# Substitutions in a minibinder against an Amycolatopsis cellulose-binding protein

The target was a cellulose-binding protein from Amycolatopsis.

Target sequence: MPSTPASSASPAPVPTVLRQSATSASATSSAPSTPSTSQAAPPPVRIASCTVHYAVTDQWNNGFTASVAVTNTGSETLSPWTAGWTFTAGQRVTHSWNGDYSQSGSRVTMNAVSYNLTLAPGATVDIGFNGAFDHGNPAPGGFTLNGARCGIV

Starting binder sequence: QNFDFSNGNFTEATFQRQLERFRAQMQAEARRYFPDGRLSREAREEFARQAESFLEVLYDRYRRSQ

Predicted complex (target, then binder):
């Protein structure tokens, strides 16, 4: 059923007639003065503040090279940033660049290094790493950036 | 994902292509964060360490494939 959602109204041209209460300029930010109860529209399942493109760029018998391009699609600058993922087939990171890795079991954490600590909105960091594997080398199922789940592109 | 790997030889041309890709990746990252070339000493040293580590691994692969 193609239901046409009502378009949101333009911002009302309503000036604040009365000054805000002088007593609570610092307390509540005038939350009761604003009719802001219509923000409950459920978003699509995946409104991510980051995206990741993961690619195995070279592979040999028991090793591989991969690229993890992480884009900050949110509105906040991240400083520092940390990317994360979990391997599903026992892969291990052995070297990295543009990121400093640590790994516990299958969980990889990739931290910003001293030259790329800041990831501004719209910016991309292209992390590279070498890894090892024994039986297959599937891509990780998902990625995080500072704890938030990223969309996979 | 269906990823199809080829086990082709690691030739001189392959080595040069991998080295160029790596250099381009590092240069792009450096330009993003240091567009006017003002690197702190610590940042320059870390950049150099990352590059050296990659080159050692790549060179070892090339040597072993000859």

All structures and effects on binding described here were computed, and none was measured experimentally.

## M26Q and F54I

The mutant combining M26Q and F54I was a poorer predicted binder than the starting design. Binder Met26, in helix 1, and Phe54, in helix 2, had both rested against target Trp97. A polar amide and a smaller, branched side chain may have covered the indole less well, but the mutant could not be placed reliably on the target, and neither substitution could be blamed alone. The starting design remained the parent sequence.

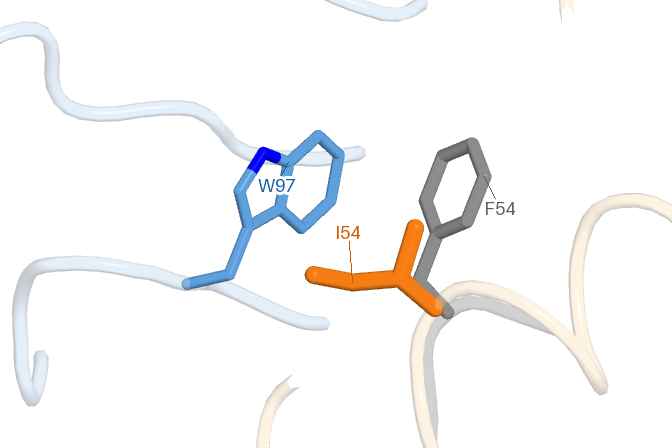
F54I overlaid on the parent's pose near target Trp97, with the old side chain in gray, the new one in orange and target residues in blue. Each close-up shows one of several predicted models, with close polar atoms joined by dashes; the text goes by what most predictions agree on, which may be fewer bonds.

## A43Q

A43Q, in helix 2, left predicted affinity essentially unchanged. Binder Ala43 had touched target Tyr115; the glutamine kept that contact, reached target Ser114 and hydrogen-bonded to its backbone. The binder also shifted, gaining hydrogen bonds to target Asn61 and His95, while binder Gln25 lost its bond to target Asp126 and binder Glu29 approached that like charge. Gains and losses may have cancelled, and the substitution was not kept.

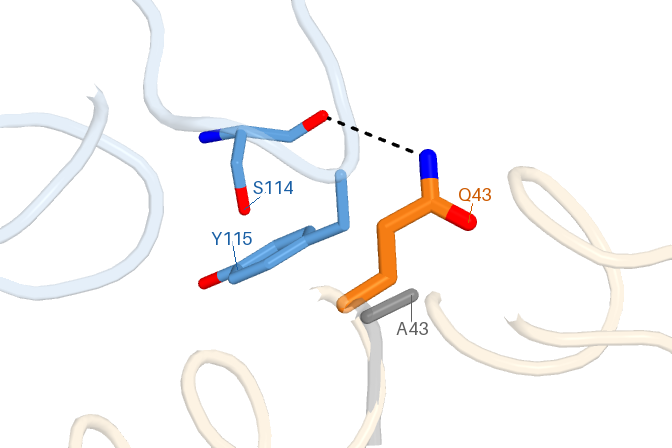
A43Q beside target Ser114 and Tyr115, with the parent overlaid on the mutant's pose.

## M26Q and V57Y

With M26Q and V57Y together, predicted affinity rose sharply. Binder position 26 exchanged packing against target Trp97 for a hydrogen bond to target Asn98. In helix 2, binder Val57 had contacted only target His95, whereas the tyrosine lay against target Thr94, His95 and Asn130 and hydrogen-bonded to Thr94. A long aromatic side chain with a hydroxyl plausibly suited this polar patch. The binder shifted as well, picking up contacts at target Trp60 and Asn61 and giving up some at Tyr115. This mutant became the parent sequence.

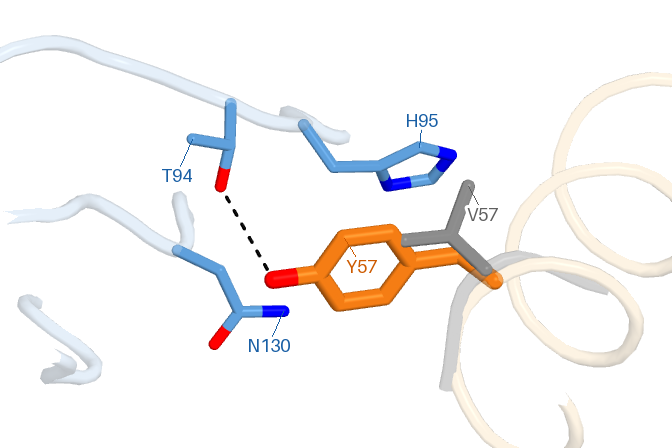
V57Y among target Thr94, His95 and Asn130, with the parent overlaid on the mutant's pose.

## E29Q

The helix 1 substitution E29Q was predicted to be very harmful. Binder Glu29 had lain against target Asn98, Tyr115, Asn116 and Val125, with a hydrogen bond to Asn116. The neutral glutamine retained only Asn98 from that group and bonded instead to the backbone and side chain of target Asp126. Binder Gln25 meanwhile lost contacts with target Trp97, Asn98 and Asp126. These losses apparently outweighed the gains, which included a salt bridge from binder Arg32 to target Asp126. The parent sequence was retained.

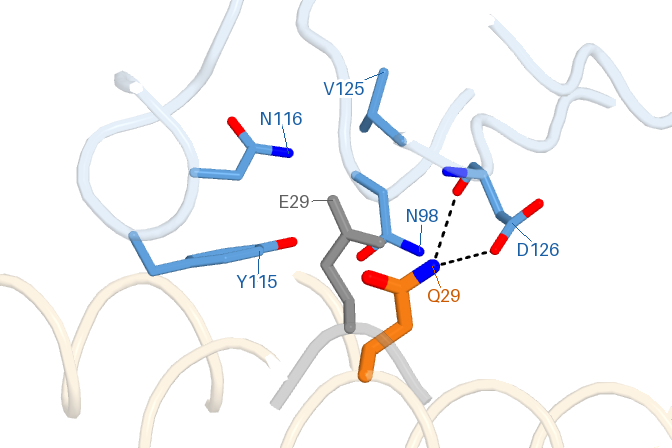
E29Q with target Asn98, Tyr115, Asn116, Val125 and Asp126.

## E46D

The E46D mutant came out far behind in the prediction and was discarded. Binder Glu46, in helix 2, had leaned on Val113 and Tyr115 in a target loop. Aspartate preserves the charge but is a methylene shorter, which suggested that reach mattered here. No dependable model of the mutant complex was available to confirm this.

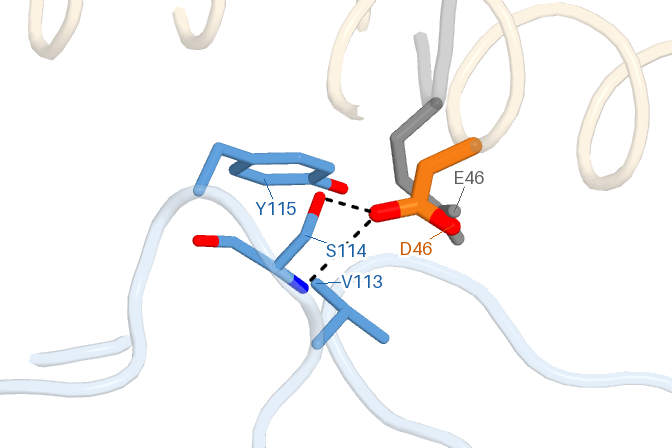
E46D next to target Val113, Ser114 and Tyr115.

## N7G, E29Q and E45R

Predicted affinity fell steeply when N7G, E29Q and E45R were combined. Binder Asn7, in a loop, had only grazed target Gln59, and neither Gly7 nor either residue at binder position 45 engaged the target consistently. Binder Gln29 again left target Asn116 for the backbone of Asp126, and binder Gln25 again lost hydrogen bonds to target Asn98 and Asp126. E29Q could therefore have accounted for the result, although effects of the other substitutions were not excluded. None was carried forward.

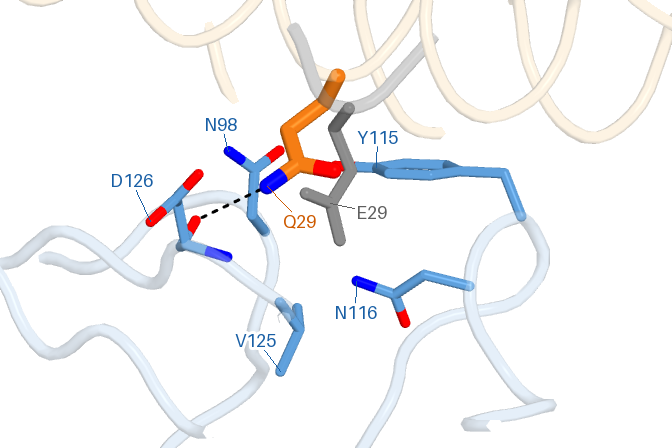
E29Q in the triple mutant, with target Asn98, Tyr115, Asn116, Val125 and Asp126.

## Q18L, R23L and S53D

The mutant carrying Q18L, R23L and S53D was a better predicted binder and became the parent sequence. In helix 1, binder Gln18 had hydrogen-bonded to target Asp58 and Thr65 while touching Trp60. Leucine gave up those bonds but fitted against the same residues, perhaps offering a better nonpolar partner for the indole. Binder position 23 stayed off the interface, and binder Asp53 merely brushed target His95, to which Ser53 had been hydrogen-bonded.

In the shifted pose, binder Gln26 reached target Trp97 and binder Tyr33 regained target Tyr115, while binder Glu29 left target Val125. The benefit could not be assigned to any single substitution.

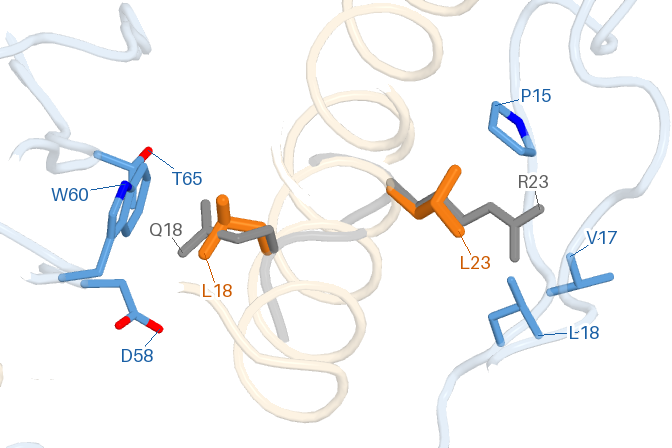
Q18L and R23L, with the parent overlaid on the mutant's pose and target residues including Asp58, Trp60 and Thr65.

## N9L and Q50K

Together, N9L and Q50K were predicted to be harmless but of no benefit. Leucine removed the hydrogen bond from binder loop residue Asn9 to target Asn61. In helix 2, binder Gln50 had bonded to target Tyr115 and the backbone of Asn98; lysine instead formed a salt bridge with target Asp100 and lay along Trp97 and Val113. As the binder moved, its Glu46 gained bonds to target Ser114 and its Gln26 lost hold of target Trp97 and Asn98. The exchange appeared roughly even, and the parent sequence stood.

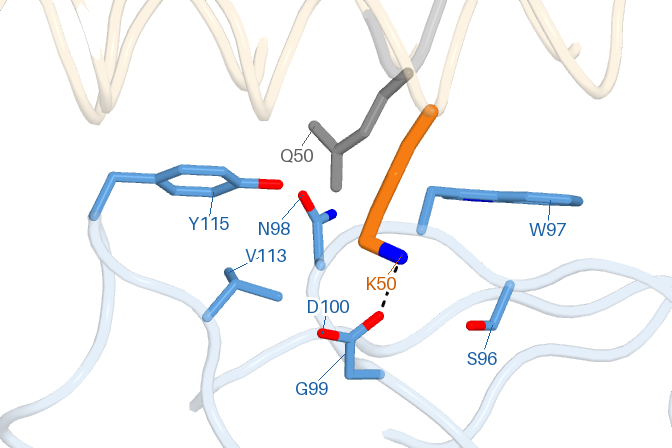
Q50K amid target residues including Trp97, Asn98, Asp100, Val113 and Tyr115.

## N2L and F22D

The N2L and F22D mutant was markedly inferior by the score and was not kept. Binder Asn2, near the amino terminus, had made no lasting contact, whereas binder Phe22 in helix 1 had packed against target Trp97. The mutant's position on the target was too uncertain to interpret. Placing a carboxylate, which is costly to remove from water, beside the indole seemed the likelier cause, although F22D was not tested alone.

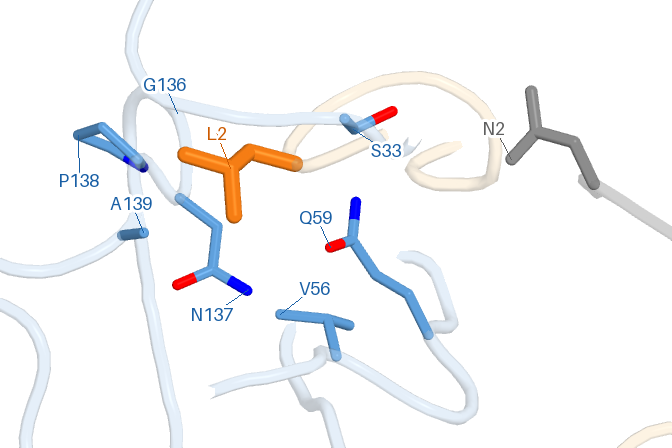
N2L overlaid on the parent's pose, with target residues including Val56, Gln59 and Asn137.

## Q26M

The reversion Q26M came out behind in the prediction. Methionine still touched target Trp97, as binder Gln26 had, but lacked the hydrogen bond to target Asn98. Bonds recovered elsewhere, from binder Glu29 to target Asn116 and from binder Tyr57 to target Thr94, evidently did not compensate. This comparison supported an amide at position 26 and hinted that F54I had been the liability in the first mutant, albeit in a different background. Gln26 was retained.

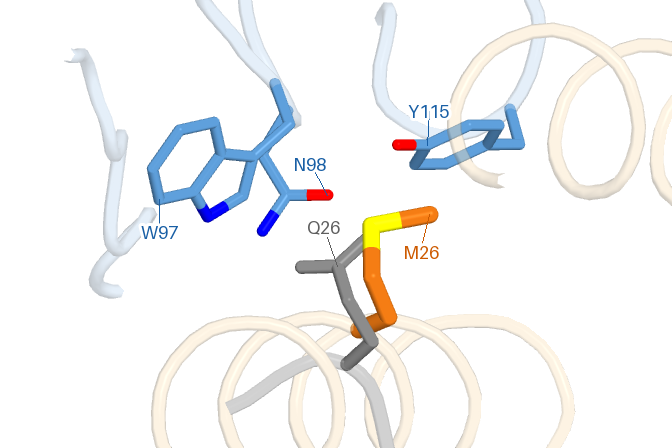
Q26M near target Trp97, Asn98 and Tyr115.

## R21F, L55Y and Y62K

The combination of R21F, L55Y and Y62K finished about level with the parent sequence in the prediction. Binder Arg21, in helix 1, had touched target Thr57 and bonded to its backbone. Phenylalanine replaced that bond with broader packing across target Thr57, Thr65 and Trp97, while a shift in pose cost contacts with target Asp126 and Tyr115. Binder positions 55 and 62, in helix 2, had no stable target partner before or after. The added packing may only have offset the losses, and the mutant was set aside.

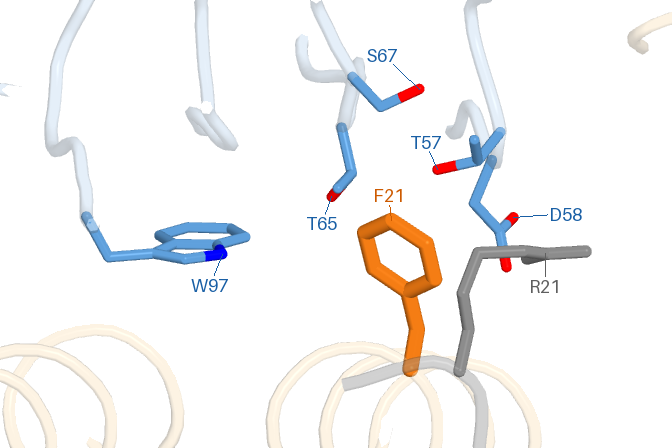
R21F with target Thr57, Asp58, Thr65, Ser67 and Trp97.

## G8Q and Q16L

G8Q with Q16L gave a much poorer predicted binder, which was discarded. The main-chain hydrogen bond between binder loop position 8 and target Asn61 survived, and binder position 16 in helix 1 remained out of steady contact. However, the pose changed, separating binder Asn9 from target Asn61 and binder Thr14 from target Trp60. Glycine may have allowed a loop conformation that glutamine disfavors, but the contacts alone did not explain so large a drop or identify the substitution responsible.

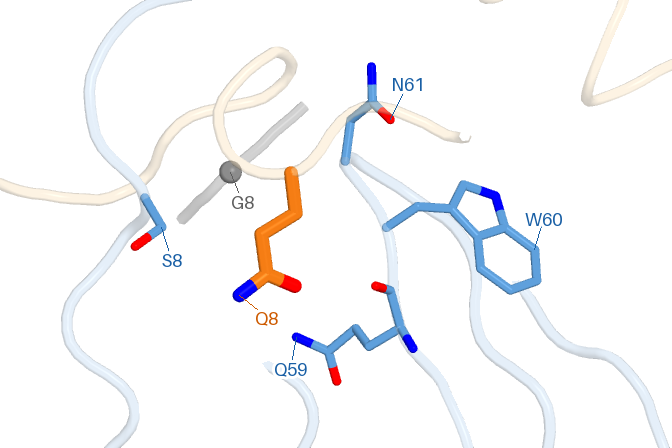
G8Q with target residues including Gln59, Trp60 and Asn61.

## Q25L, Q26H and Q27Y

The adjacent helix 1 substitutions Q25L, Q26H and Q27Y were predicted to be strongly harmful as a set. Binder Gln25 had hydrogen-bonded to target Trp97 and the backbone of Asp126, and binder Gln26 to target Asn98; binder Gln27 had no regular partner. No trustworthy binding arrangement emerged for the mutant. Leucine cannot form side-chain hydrogen bonds and histidine presents its polar atoms differently from glutamine, so disruption of this network was a reasonable inference. The parent sequence was unchanged.

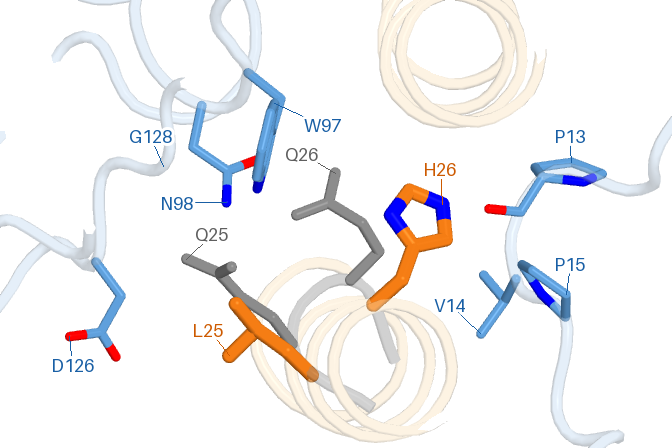
Q25L and Q26H overlaid on the parent's pose, with target residues including Trp97, Asn98 and Asp126.

## Y57V

On reverting binder position 57 with Y57V, predicted affinity fell by a wide margin. In this parent sequence the tyrosine had rested on target Asn130, whereas valine made no persistent contact. The binder shifted, and its Gln25 and Arg32 lost hydrogen bonds to the target backbone at Asp126 and Thr124, respectively. The tyrosine's reach thus seemed to help seat the whole binder, and Tyr57 was kept.

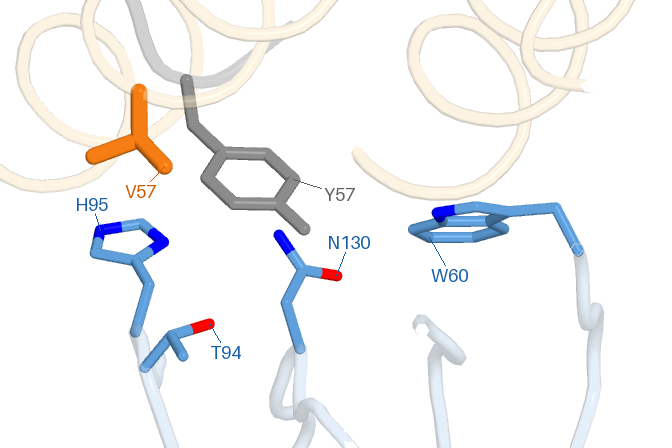
Y57V with target Trp60, Thr94, His95 and Asn130.

## E29Q in the Q18L, R23L and S53D background

Introduced into the current parent sequence, E29Q came out ahead in the prediction and was adopted. Here binder Glu29 already lacked its bond to target Asn116, and both glutamate and glutamine touched target Asn98 and bonded to the backbone of Asp126. The substitution may therefore have removed a negative charge near Asp126 without the sacrifice it had entailed earlier. The pose also shifted: binder Glu46 gained hydrogen bonds to target Ser114, while binder Asn9, Gln25 and Gln26 lost contacts. The contacts did not settle the cause of the reversal.

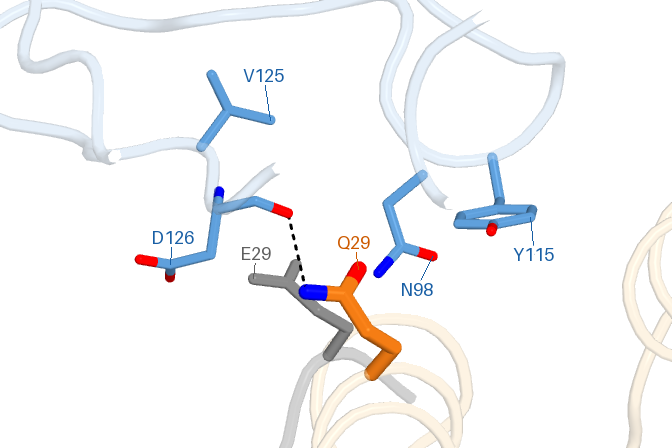
E29Q beside target Asn98, Tyr115, Val125 and Asp126.

## The design with Q18L, R23L, M26Q, E29Q, S53D and V57Y substituted further by F47K and R61G

The mutant bearing F47K and R61G, both in helix 2, was far inferior by the score and was rejected. Binder Phe47 had packed against target Tyr115, and binder Arg61 had made only glancing contact with target Trp60. The mutant complex could not be modelled with confidence. Lysine may have spoiled an aromatic contact, and glycine may have weakened the helix, but the effects were not separated.

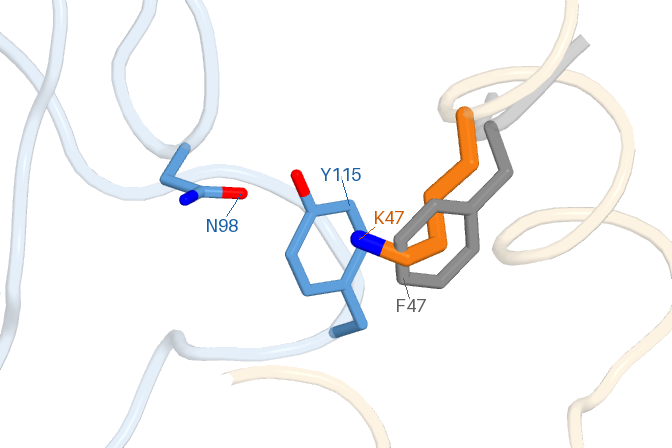
F47K near target Asn98 and Tyr115.

## Final design and predicted preferences of the target

The best design carried Q18L, R23L, M26Q, E29Q, S53D and V57Y. It was a far better predicted binder than the starting design, and its interface was modelled with confidence.

Final binder sequence: QNFDFSNGNFTEATFQRLLERFLAQQQAQARRYFPDGRLSREAREEFARQAEDFLEYLYDRYRRSQ

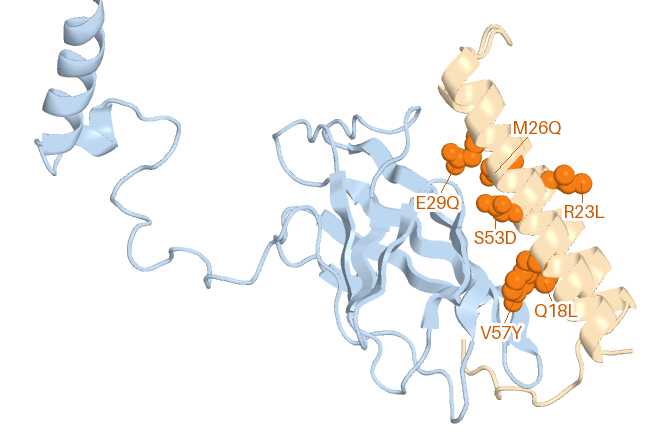
The whole final complex, with the target in pale blue, the binder in pale orange and side chains that differ from the start as orange spheres.

The predictions favored largely nonpolar cover for the target's aromatic residues. Binder Phe22 and Phe54 met target Trp97; binder Tyr33, Phe34 and Phe47 met target Tyr115; and binder Phe10, Thr14, Leu18 and Tyr57 met target Trp60. Single substitutions supported a large aromatic residue at binder position 57, reaching target Asn130, and the longer glutamate over aspartate at position 46.

Around target Trp97, Asn98 and Asp126, the predictions favored neutral, hydrogen-bonding glutamines at binder positions 25, 26 and 29, although Gln29 helped only after Q18L, R23L and S53D were in place. Binder positions 21, 43 and 50 tolerated other side chains without predicted gain.

The changes to avoid, inferred mostly from combined substitutions, were charged or smaller residues in place of the interface phenylalanines, loss of the amides at binder positions 25 and 26, shorter side chains at 46 and 57, and possibly replacement of binder Gly8.